Researcher: The target is a NIPSNAP family protein from Acinetobacter, and the binder is a nanobody. Residues are numbered sequentially along each chain.
Target sequence: MIYQLRIYTLKSKEAAQTYLKIWEKHVESLSKFNIKTHAVYLDQATECQVIALVSYEDRSDPNEVTKQYMNSSEFHKDMKGFDFSNFINVEEKILIESSFKLSN
Starting nanobody: EVQLQASGGGLVQAGGSLRLSCAASRSISSFLSVGWYRQAPGKQRELVASIIGFFFTDYPDSVKGRFAISRDNAENTVYLQMNSLKPEDTAVYYCNTKDTYGNEFWGQGTQVTVSS

Here is the predicted structure of the unmutated complex.
């Protein structure tokens, strides 16, 4: 799998909590594009960042898959009514998985 | 509702550059997407460039690397920088915005003509 960390910075705690709730919908809608969600968090210090860990199938192009998703009716339905000026910044990091295994 | 005014079209030689502007009557920073489309005679309207949300740009392969969309939220304006223009880029260019309620708003077209 190809893993990606996504960090969304929102302008307020209220905006971040709204976007965190939208991620309940994103978990399902992303899966239709073979993007798995492993975790979604809210930053404790500010409560203004939504942080998600996702993965893509091997040999996929994450940028192209994400582009297809963001152009989809599924994404548009999830975002219905959301004020996009709430976003201050988005960070995305493609991750290399470590060679050691975590214990169960 | 939003009113969009596209400008900057004209006649240009192949290999040249042109910058289109689309002025919005109010803030577009909250909209789902802003974009540029084109329609050549006898062809369907096609996407040329879009900004989805705050951060995601989308281009078809036919213009990728030659065209760049940008926006200036303070001026409520969307730009399309077109470089390395080809005769095949000849079309009427339209700007649009989409809100998160399913409404689309379109500007009047601006003609771009690329001579060989």
């Amino acid at each position: 799998m190809i893993y990606q960390l996504r960090i969304y910075t929102l302008k307020s705690k209220e905006a971040a909590q709204t976007y965190l709730k939208i991620w309940e919908k994103h978990v399902e809608s992303l899966s239709k594009f073979n993007i798995k969600t492993h975790a979604v968090y809210l930053d404790q210090a500010t409560e203004c960042q939504v942080i998600a860990l996702v993965s893509y199938e091997d040999r996929s192009d994450p940028n192209e898959v994400t582009k297809q998703y963001m152009n989809s009716s599924e994404f548009h339905k999830d975002m219905k009514g959301f004020d996009f000026s709430n976003f201050i910044n988005v960070e995305e990091k493609i991750l290399i998985e470590s060679s050691f295994k975590l214990s169960n | 509702e939003v009113q969009l005014q596209a400008s900057g079209g004209g006649l240009v030689q192949a290999g040249g550059s042109l910058r289109l502007s689309c002025a919005a009557s109010r803030s577009i920073s909250s909209f789902l997407s802003v974009g540029w489309y084109r329609q050549a005679p006898g062809k369907q309207r096609e996407l040329v460039a879009s900004i989805i949300g705050f951060f995601f740009t989308d281009y078809p392969d036919s213009v990728k690397g030659r065209f760049a969309i940008s926006r200036d939220n303070a001026e409520n304006t969307v730009y399309l920088q077109m470089n390395s223009l080809k005769p095949e880029d000849t079309a009427v260019y339209y700007c649009n915005t989409k809100d998160t309620y399913g409404n689309e708003f379109w500007g009047q077209g601006t003609q771009v003509t690329v001579s060989s």
Structures and outcomes alike are computed, not measured: each change in binding reflects how favourably a structure prediction model judges that variant's interface. The first step makes two replacements in CDR2, Ile52→Leu and Gly53→Tyr. How does the pair fare?

Modeller: Computed binding goes down plainly, so neither replacement is kept. In the starting design, Ile52 packs against the target's Met70, while Gly53 has only slight contact with the target's Phe84. The model doesn't place the variant confidently, so its new contacts can't be read. The likeliest reason is size: tyrosine is far bulkier than glycine and may not fit so close to the target. With both changes made together, though, neither can be blamed alone.

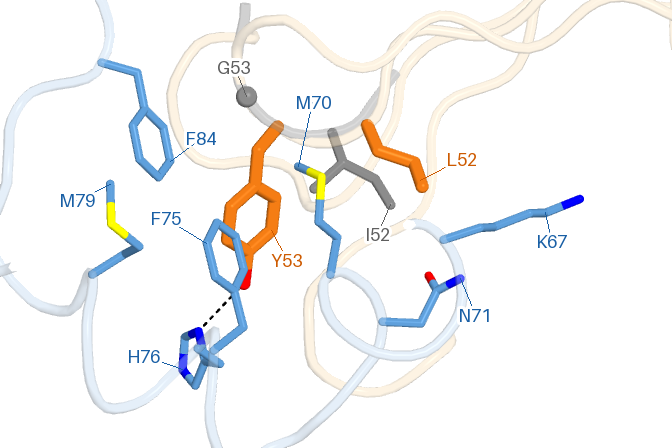
Close-up of Ile52→Leu and Gly53→Tyr near the target's Met70, Phe75 and Phe84, with the old side chains gray, the new ones orange and the target's residues blue. Throughout, dashed lines are the polar contacts of just the one model drawn; the text counts only contacts that most of the models share.

Researcher: The next step starts again from the original design. It combines Gly53→Arg in CDR2 with Thr100→Gln in CDR3. What happens?

Modeller: This variant is less likely to bind, by the model, and the starting sequence remains the best design so far. Thr100 had been doing real work: it packs on the target's Lys80 and Phe84, and its side chain hydrogen-bonds to the backbone of Gly81. No trustworthy pose comes back for the variant, so the fate of those contacts is unknown. Both new side chains are much larger than the old ones, and crowding is a reasonable inference, but the step can't say at which position.

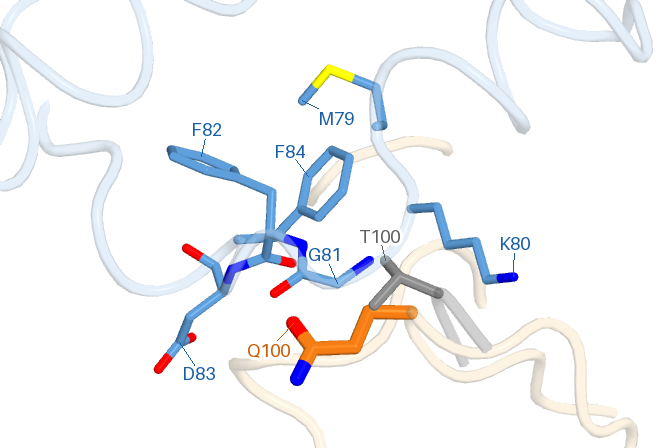
Close-up of Thr100→Gln near the target's Lys80, Gly81 and Phe84, with the variant laid onto the earlier design's pose.

Researcher: Now a single replacement in CDR2, Asp58→Asn. The two side chains are close in size, but the charge goes. What does the model say?

Modeller: The replacement is predicted to be deleterious, by a plain margin, and Asp58 stays. In the best design so far, Asp58 packs on the target's Lys67, forms a salt bridge with it and hydrogen-bonds to the target's Asn71. Asparagine can still hydrogen-bond, but it has no negative charge to pair with the lysine. That loss probably explains the drop, although the variant's own pose is too uncertain to confirm it.

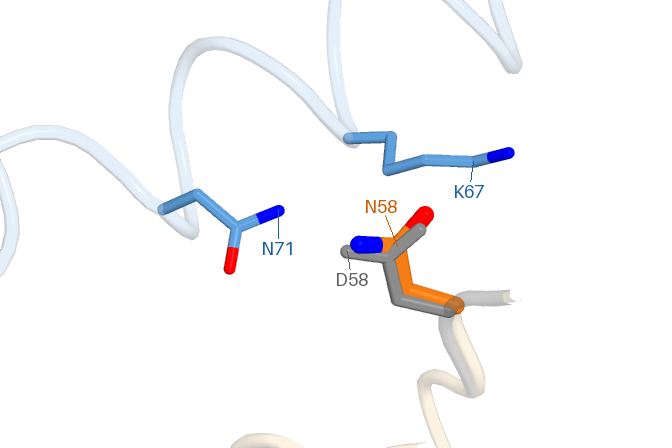
Close-up of Asp58→Asn near the target's Lys67 and Asn71, with the variant laid onto the earlier design's pose.

Researcher: Also in CDR2, Phe55→Tyr is tried alone. It adds one hydroxyl group to the ring. Does that matter?

Modeller: Computed binding goes up plainly, and Tyr55 is carried forward. Phe55 packed on the target's Val90. Tyr55 keeps that contact, also packs on Glu92 and gains a hydrogen bond to it. The inference is simple: the aromatic ring still suits the valine, while the hydroxyl gives the polar glutamate a partner that phenylalanine couldn't offer.

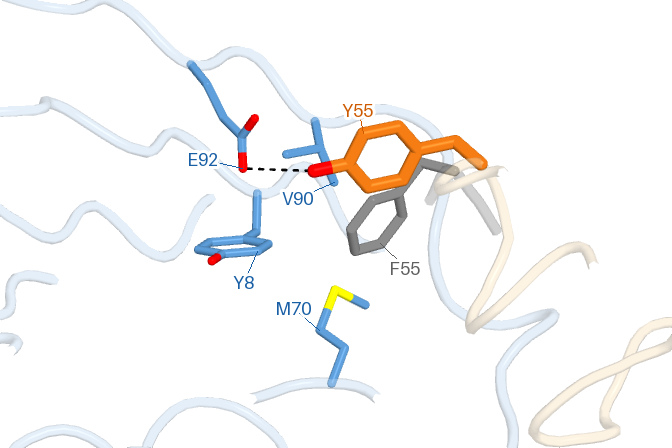
Close-up of Phe55→Tyr near the target's Val90 and Glu92.

Researcher: With Tyr55 in place, the next step makes two replacements, Tyr55→His in CDR2 and Thr100→Ser in CDR3. What is the result?

Modeller: The pair is predicted to be beneficial, again plainly, and both are kept. His55 holds the hydrogen bond to the target's Glu92 but loses the packing on Val90 and Glu92. Thr100 had packed on Lys80, Gly81 and Phe84, with its side chain hydrogen-bonded to the backbone of Gly81. Ser100 packs on Met79 instead, and its side chain bonds to the backbone of Phe84.

Elsewhere, the binder's Phe54 gains packing on Phe84 and Tyr101 on Phe82, while Leu32 loses contact with His76 and Asp58 its packing on Lys67. With contacts traded in both directions, they don't show which replacement helps.

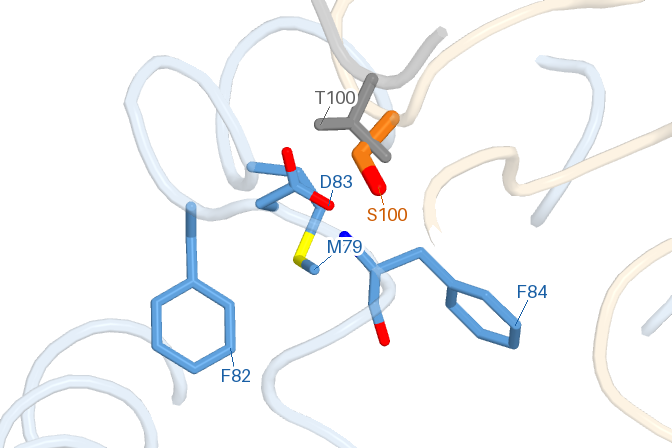
Close-up of Thr100→Ser near the target's Met79, Phe82 and Phe84, with the old binder laid onto the new pose.

Researcher: One position along from His55, Phe56→Pro is made on its own. How does it do?

Modeller: Computed binding falls a long way, and Phe56 stays. In the best design so far, it packs on the target's Asn63, Thr66, Lys67 and Met70, a broad patch for one side chain. The model has no confident placement for the proline variant. Proline is smaller and more rigid, so it probably can't cover that patch as phenylalanine does.

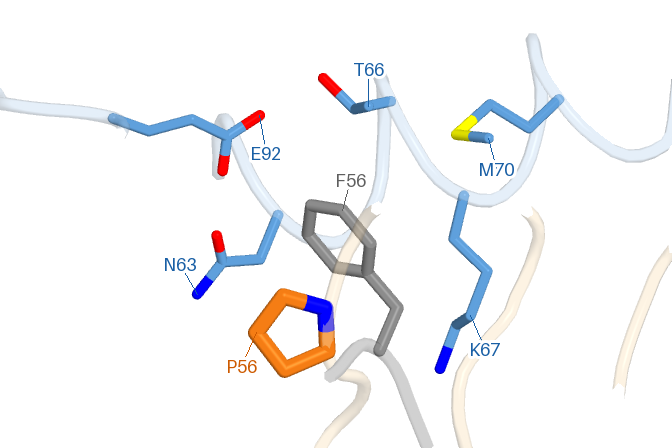
Close-up of Phe56→Pro near the target's Asn63, Thr66, Lys67 and Met70.

Researcher: The same position comes up again, now as Phe56→Met, together with His55→Tyr. Where does that lead?

Modeller: This variant is more likely to bind, by the model. The gain is plain, and both replacements are carried forward. Tyr55 packs on the target's Met70 and Val90 while keeping the hydrogen bond to Glu92 that His55 had. Met56 still packs on Thr66, Lys67 and Met70, giving up only Asn63. A plausible reading is that methionine, long and nonpolar, covers most of what phenylalanine covered, while tyrosine restores the ring at position 55. The step doesn't separate the two effects.

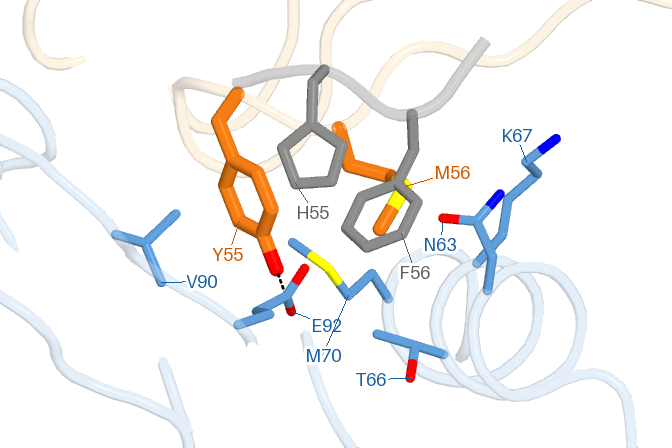
Close-up of Phe56→Met and His55→Tyr near the target's Thr66, Lys67, Met70, Val90 and Glu92.

Researcher: Staying in CDR2, the next pair is Phe54→Leu and Thr57→Ile. Both new side chains are greasy. What is the outcome?

Modeller: The pair is predicted to be strongly deleterious, so Phe54 and Thr57 remain. Phe54 packs on the target's Phe87, Ile88, Asn89 and Val90. Leu54 keeps all of these but Ile88. Position 57 has only slight contact with Lys67 before and after, and Tyr55 loses its packing on Met70. Losing the aromatic ring at position 54 may matter, but the modest change in contacts doesn't account for so large a drop.

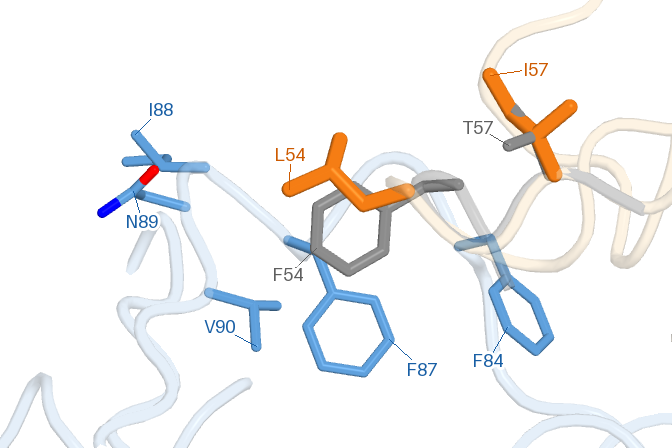
Close-up of Phe54→Leu and Thr57→Ile near the target's Phe87, Ile88, Asn89 and Val90.

Researcher: Next come Thr57→Ser in CDR2 and Tyr101→Trp in CDR3. Does this pair change the prediction?

Modeller: Hardly: it is predicted to be neutral, and the best design so far is left as it was. Trp101 packs on the target's Lys80 and Gly81, just as Tyr101 does. Ser57 gains a hydrogen bond from its backbone to Lys67, but the neighbouring Asp58 loses its salt bridge with that same lysine. The gain and the loss may roughly cancel, which would fit an unchanged result.

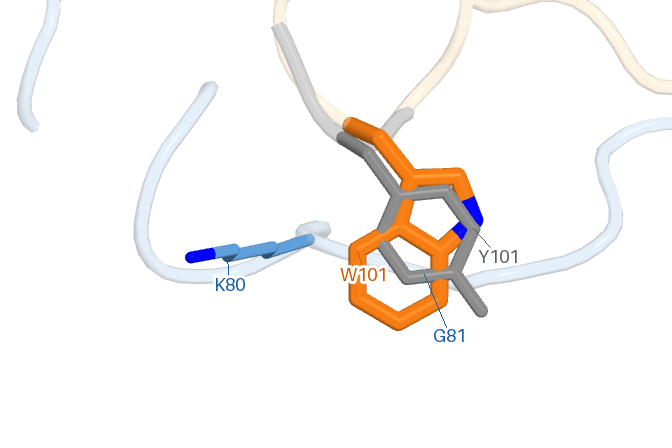
Close-up of Tyr101→Trp near the target's Lys80 and Gly81.

Researcher: The following step joins Ser30→Val in CDR1 with Met56→Val in CDR2. What does the model make of them?

Modeller: Computed binding drops sharply, and neither is kept. Ser30 packs on the target's Asp83 and shares a backbone-to-backbone hydrogen bond with Phe84. Met56 packs on Thr66, Lys67 and Met70. The variant comes without a reliable pose, so neither set of contacts can be followed. Valine is shorter than methionine and probably reaches less of the patch at position 56, but the change at Ser30 could be just as responsible.

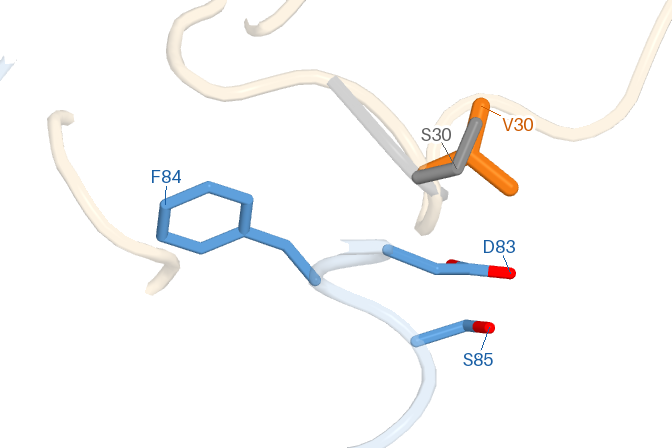
Close-up of Ser30→Val near the target's Asp83, Phe84 and Ser85.

Researcher: Now Leu32→Trp in CDR1 is paired with Tyr101→Leu in CDR3. How do they fare?

Modeller: Much less likely to bind, by the model, so Leu32 and Tyr101 both stay. Leu32 packs on the target's Phe75, His76 and Phe84, and Tyr101 on Lys80 and Gly81. Where the new side chains end up is unclear, as the predicted pose is not dependable. Tryptophan is much larger than leucine and may be too big for its place, but this pair alone can't settle that.

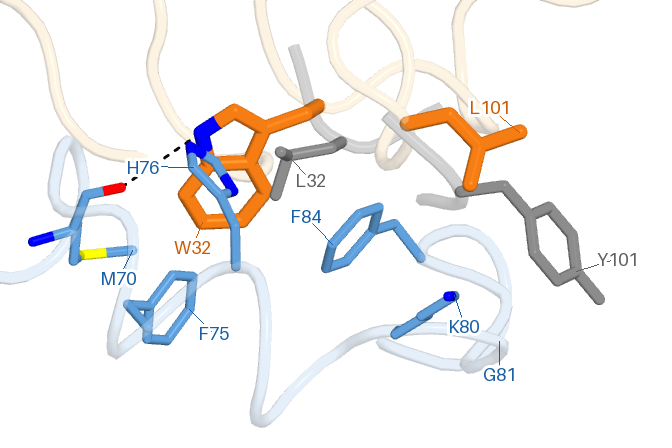
Close-up of Leu32→Trp and Tyr101→Leu near the target's Phe75, His76, Lys80, Gly81 and Phe84.

Researcher: Then Leu32→Phe is tried by itself, which tests that position directly. What comes out?

Modeller: The single replacement is predicted to be deleterious, by a large margin, and Leu32 is retained. Oddly, Phe32 packs on the same target residues as Leu32 did: Phe75, His76 and Phe84. The contacts therefore don't explain the fall. A flat aromatic ring may simply fit less well there than leucine's compact, branched side chain, but that is a guess from shape.

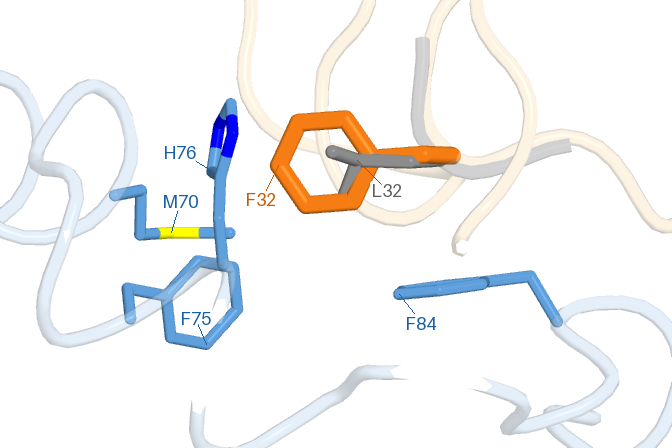
Close-up of Leu32→Phe near the target's Phe75, His76 and Phe84.

Researcher: The next step has Phe31→Trp in CDR1 and Ile52→His in CDR2. What is predicted?

Modeller: A large drop in computed binding, so the best design so far doesn't change. Phe31 has only slight contact with the target's Phe84, whereas Ile52 packs on Met70. The model can't settle on a pose for the variant. Histidine is more polar than isoleucine and so probably a poorer partner for methionine, though Trp31 may share the blame.

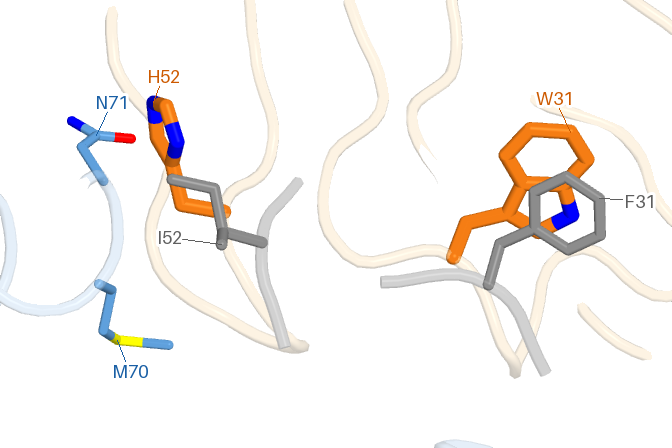
Close-up of Phe31→Trp and Ile52→His near the target's Met70 and Asn71.

Researcher: Ser30 is altered again, this time as Ser30→Ile, along with Tyr101→Asn in CDR3. And the result?

Modeller: By the model, this variant is far less likely to bind, and both original residues are kept. They are the same Ser30 and Tyr101 as before, touching the target's Asp83 and Phe84 in one case and Lys80 and Gly81 in the other. The new pose is again too doubtful to read. Isoleucine puts a bulky, greasy side chain beside the charged Asp83, a likely mismatch, but asparagine also removes the ring at position 101.

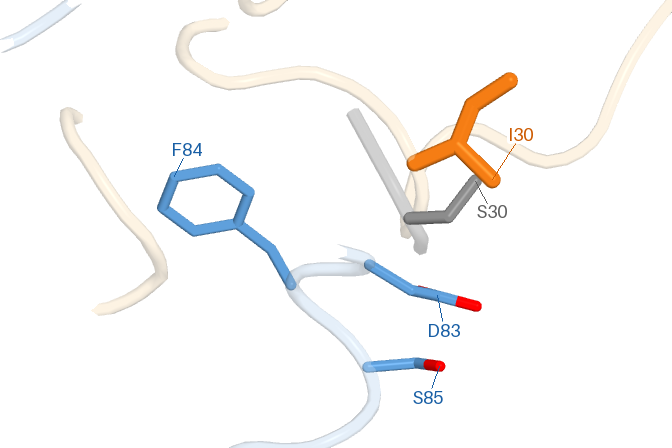
Close-up of Ser30→Ile near the target's Asp83, Phe84 and Ser85.

Researcher: Next is Tyr55→Ala in CDR2 with Lys98→Pro in CDR3. What happens to the prediction?

Modeller: The pair is predicted to be highly deleterious, and neither goes forward. Tyr55 packs on the target's Met70 and Val90 and hydrogen-bonds to Glu92; Lys98 has only slight contact with His76. The variant's contacts are not predicted with any confidence. Still, alanine has neither the ring nor the hydroxyl, so it can't replace what Tyr55 does. Proline at position 98 may add to the damage.

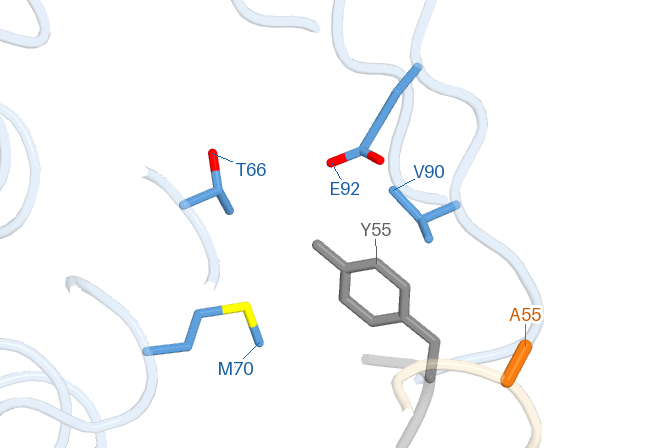
Close-up of Tyr55→Ala near the target's Met70, Val90 and Glu92, with the variant laid onto the earlier design's pose.

Researcher: Asp58 returns as Asp58→Glu, which keeps the negative charge, and Lys98→Arg keeps the positive one. Do these conservative changes hold up?

Modeller: They don't: computed binding falls heavily, and Asp58 and Lys98 remain. Glu58 keeps the hydrogen bond to the target's Asn71 but loses both the packing on Lys67 and the salt bridge with it. Arg98 has the same slight contact with His76 as the lysine had. The longer glutamate side chain probably sits less well against Lys67, so charge alone seems not to be enough, though the arginine can't be excluded as a cause.

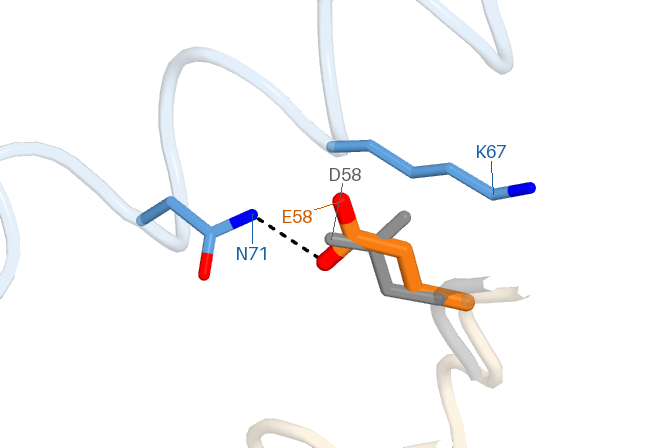
Close-up of Asp58→Glu near the target's Lys67 and Asn71.

Researcher: Two small replacements follow, Ser29→Ala in CDR1 and Gly53→Ala in CDR2. What do they do?

Modeller: Computed binding goes up by a large margin, and both are carried forward. Ala29 keeps the backbone-to-backbone hydrogen bond with the target's Ser85 that Ser29 had. Gly53 had only slight contact with Met70 and Phe84; Ala53 packs on Phe75 and Phe84. Tyr55 also gains a hydrogen bond to the target's Arg6. The added methyl group at position 53 probably fills a little space beside the two phenylalanines, but the pair was not split, so Ala29 may contribute too.

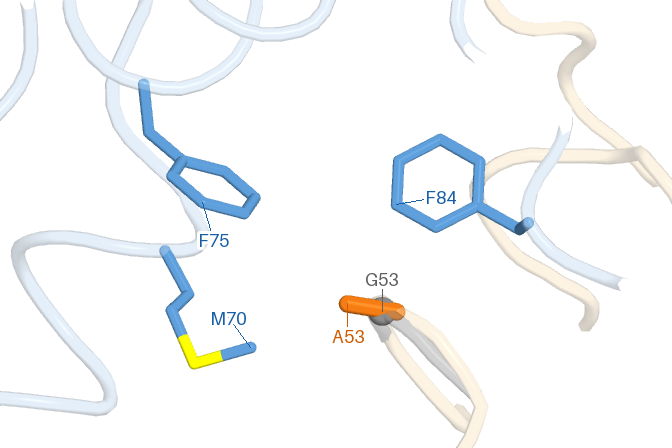
Close-up of Gly53→Ala near the target's Met70, Phe75 and Phe84.

Researcher: On top of that, Phe31→Trp in CDR1 is combined with Ser100→Asn in CDR3. Is it taken up?

Modeller: No, it is predicted to be plainly deleterious. Ser100 packs on the target's Gly81 and Phe84, shares a backbone-to-backbone hydrogen bond with Gly81, and its side chain bonds to the backbones of Gly81 and Phe82. Asn100 keeps most of this and adds packing on Phe82, but loses the side-chain bond to Gly81. Ala29 also loses its backbone bond with Ser85. These lost hydrogen bonds may explain the drop, while Trp31 still has only slight contact with Phe84.

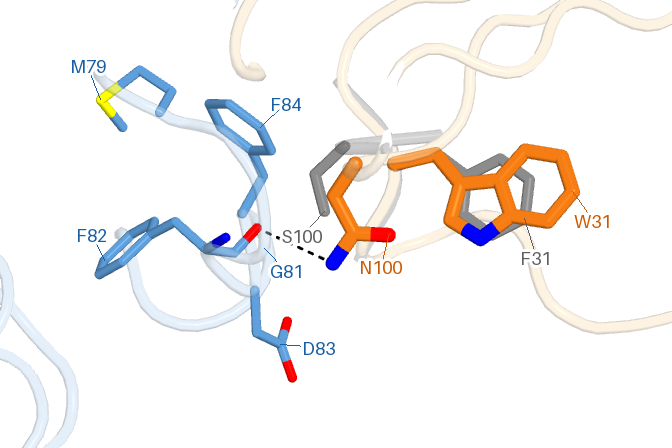
Close-up of Phe31→Trp and Ser100→Asn near the target's Gly81, Phe82 and Phe84.

Researcher: Which design stands as the overall best?

Modeller: The one carrying Ser29→Ala, Gly53→Ala, Phe55→Tyr, Phe56→Met and Thr100→Ser. Its computed binding is far better than the start's, and its predicted interface is confident.
Final nanobody: EVQLQASGGGLVQAGGSLRLSCAASRSIASFLSVGWYRQAPGKQRELVASIIAFYMTDYPDSVKGRFAISRDNAENTVYLQMNSLKPEDTAVYYCNTKDSYGNEFWGQGTQVTVSS

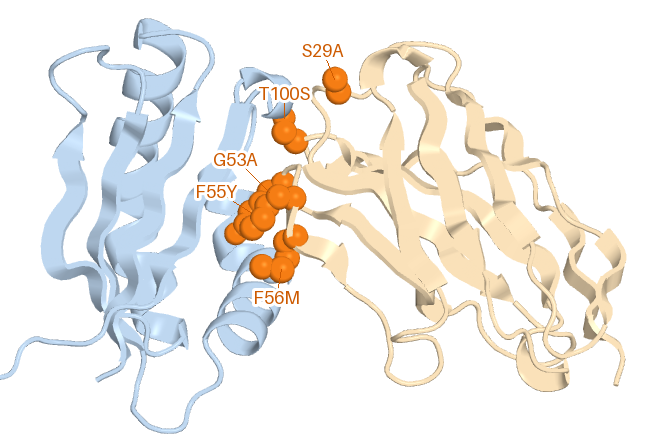
The whole final complex, with the target pale blue, the binder pale orange and the side chains that differ from the start shown as orange spheres.

Researcher: So what does this target want from a binder?

Modeller: The predictions favor a CDR2 that carries most of the interface. Position 55 wants an aromatic ring with a polar group: tyrosine packs on the target's Met70 and Val90 and hydrogen-bonds to Glu92. Position 56 wants a long or broad nonpolar side chain over Thr66, Lys67 and Met70; proline there is predicted to be very costly. Position 58 wants aspartate facing Lys67 and Asn71, since losing the charge hurts and lengthening the side chain probably does too.

Position 53 seems to want something small. Alanine came with the largest gain, and tyrosine and arginine with losses, though always alongside another replacement. Phe54 and Ile52 are best left alone, on similarly shared evidence.

In CDR1, Leu32 should stay, as even phenylalanine is predicted to hurt badly. Ser30, beside Asp83 and Phe84, is better not swapped for a greasy branched residue, though both such trials were paired. In CDR3, position 100 appears to favor a small hydroxyl side chain near Gly81 and Phe82, and Tyr101 seems to tolerate tryptophan but perhaps not the loss of its ring.

What to avoid, then, is bulk where the fit is close and the loss of charge opposite Lys67. Whether any of these designs really binds is still unknown.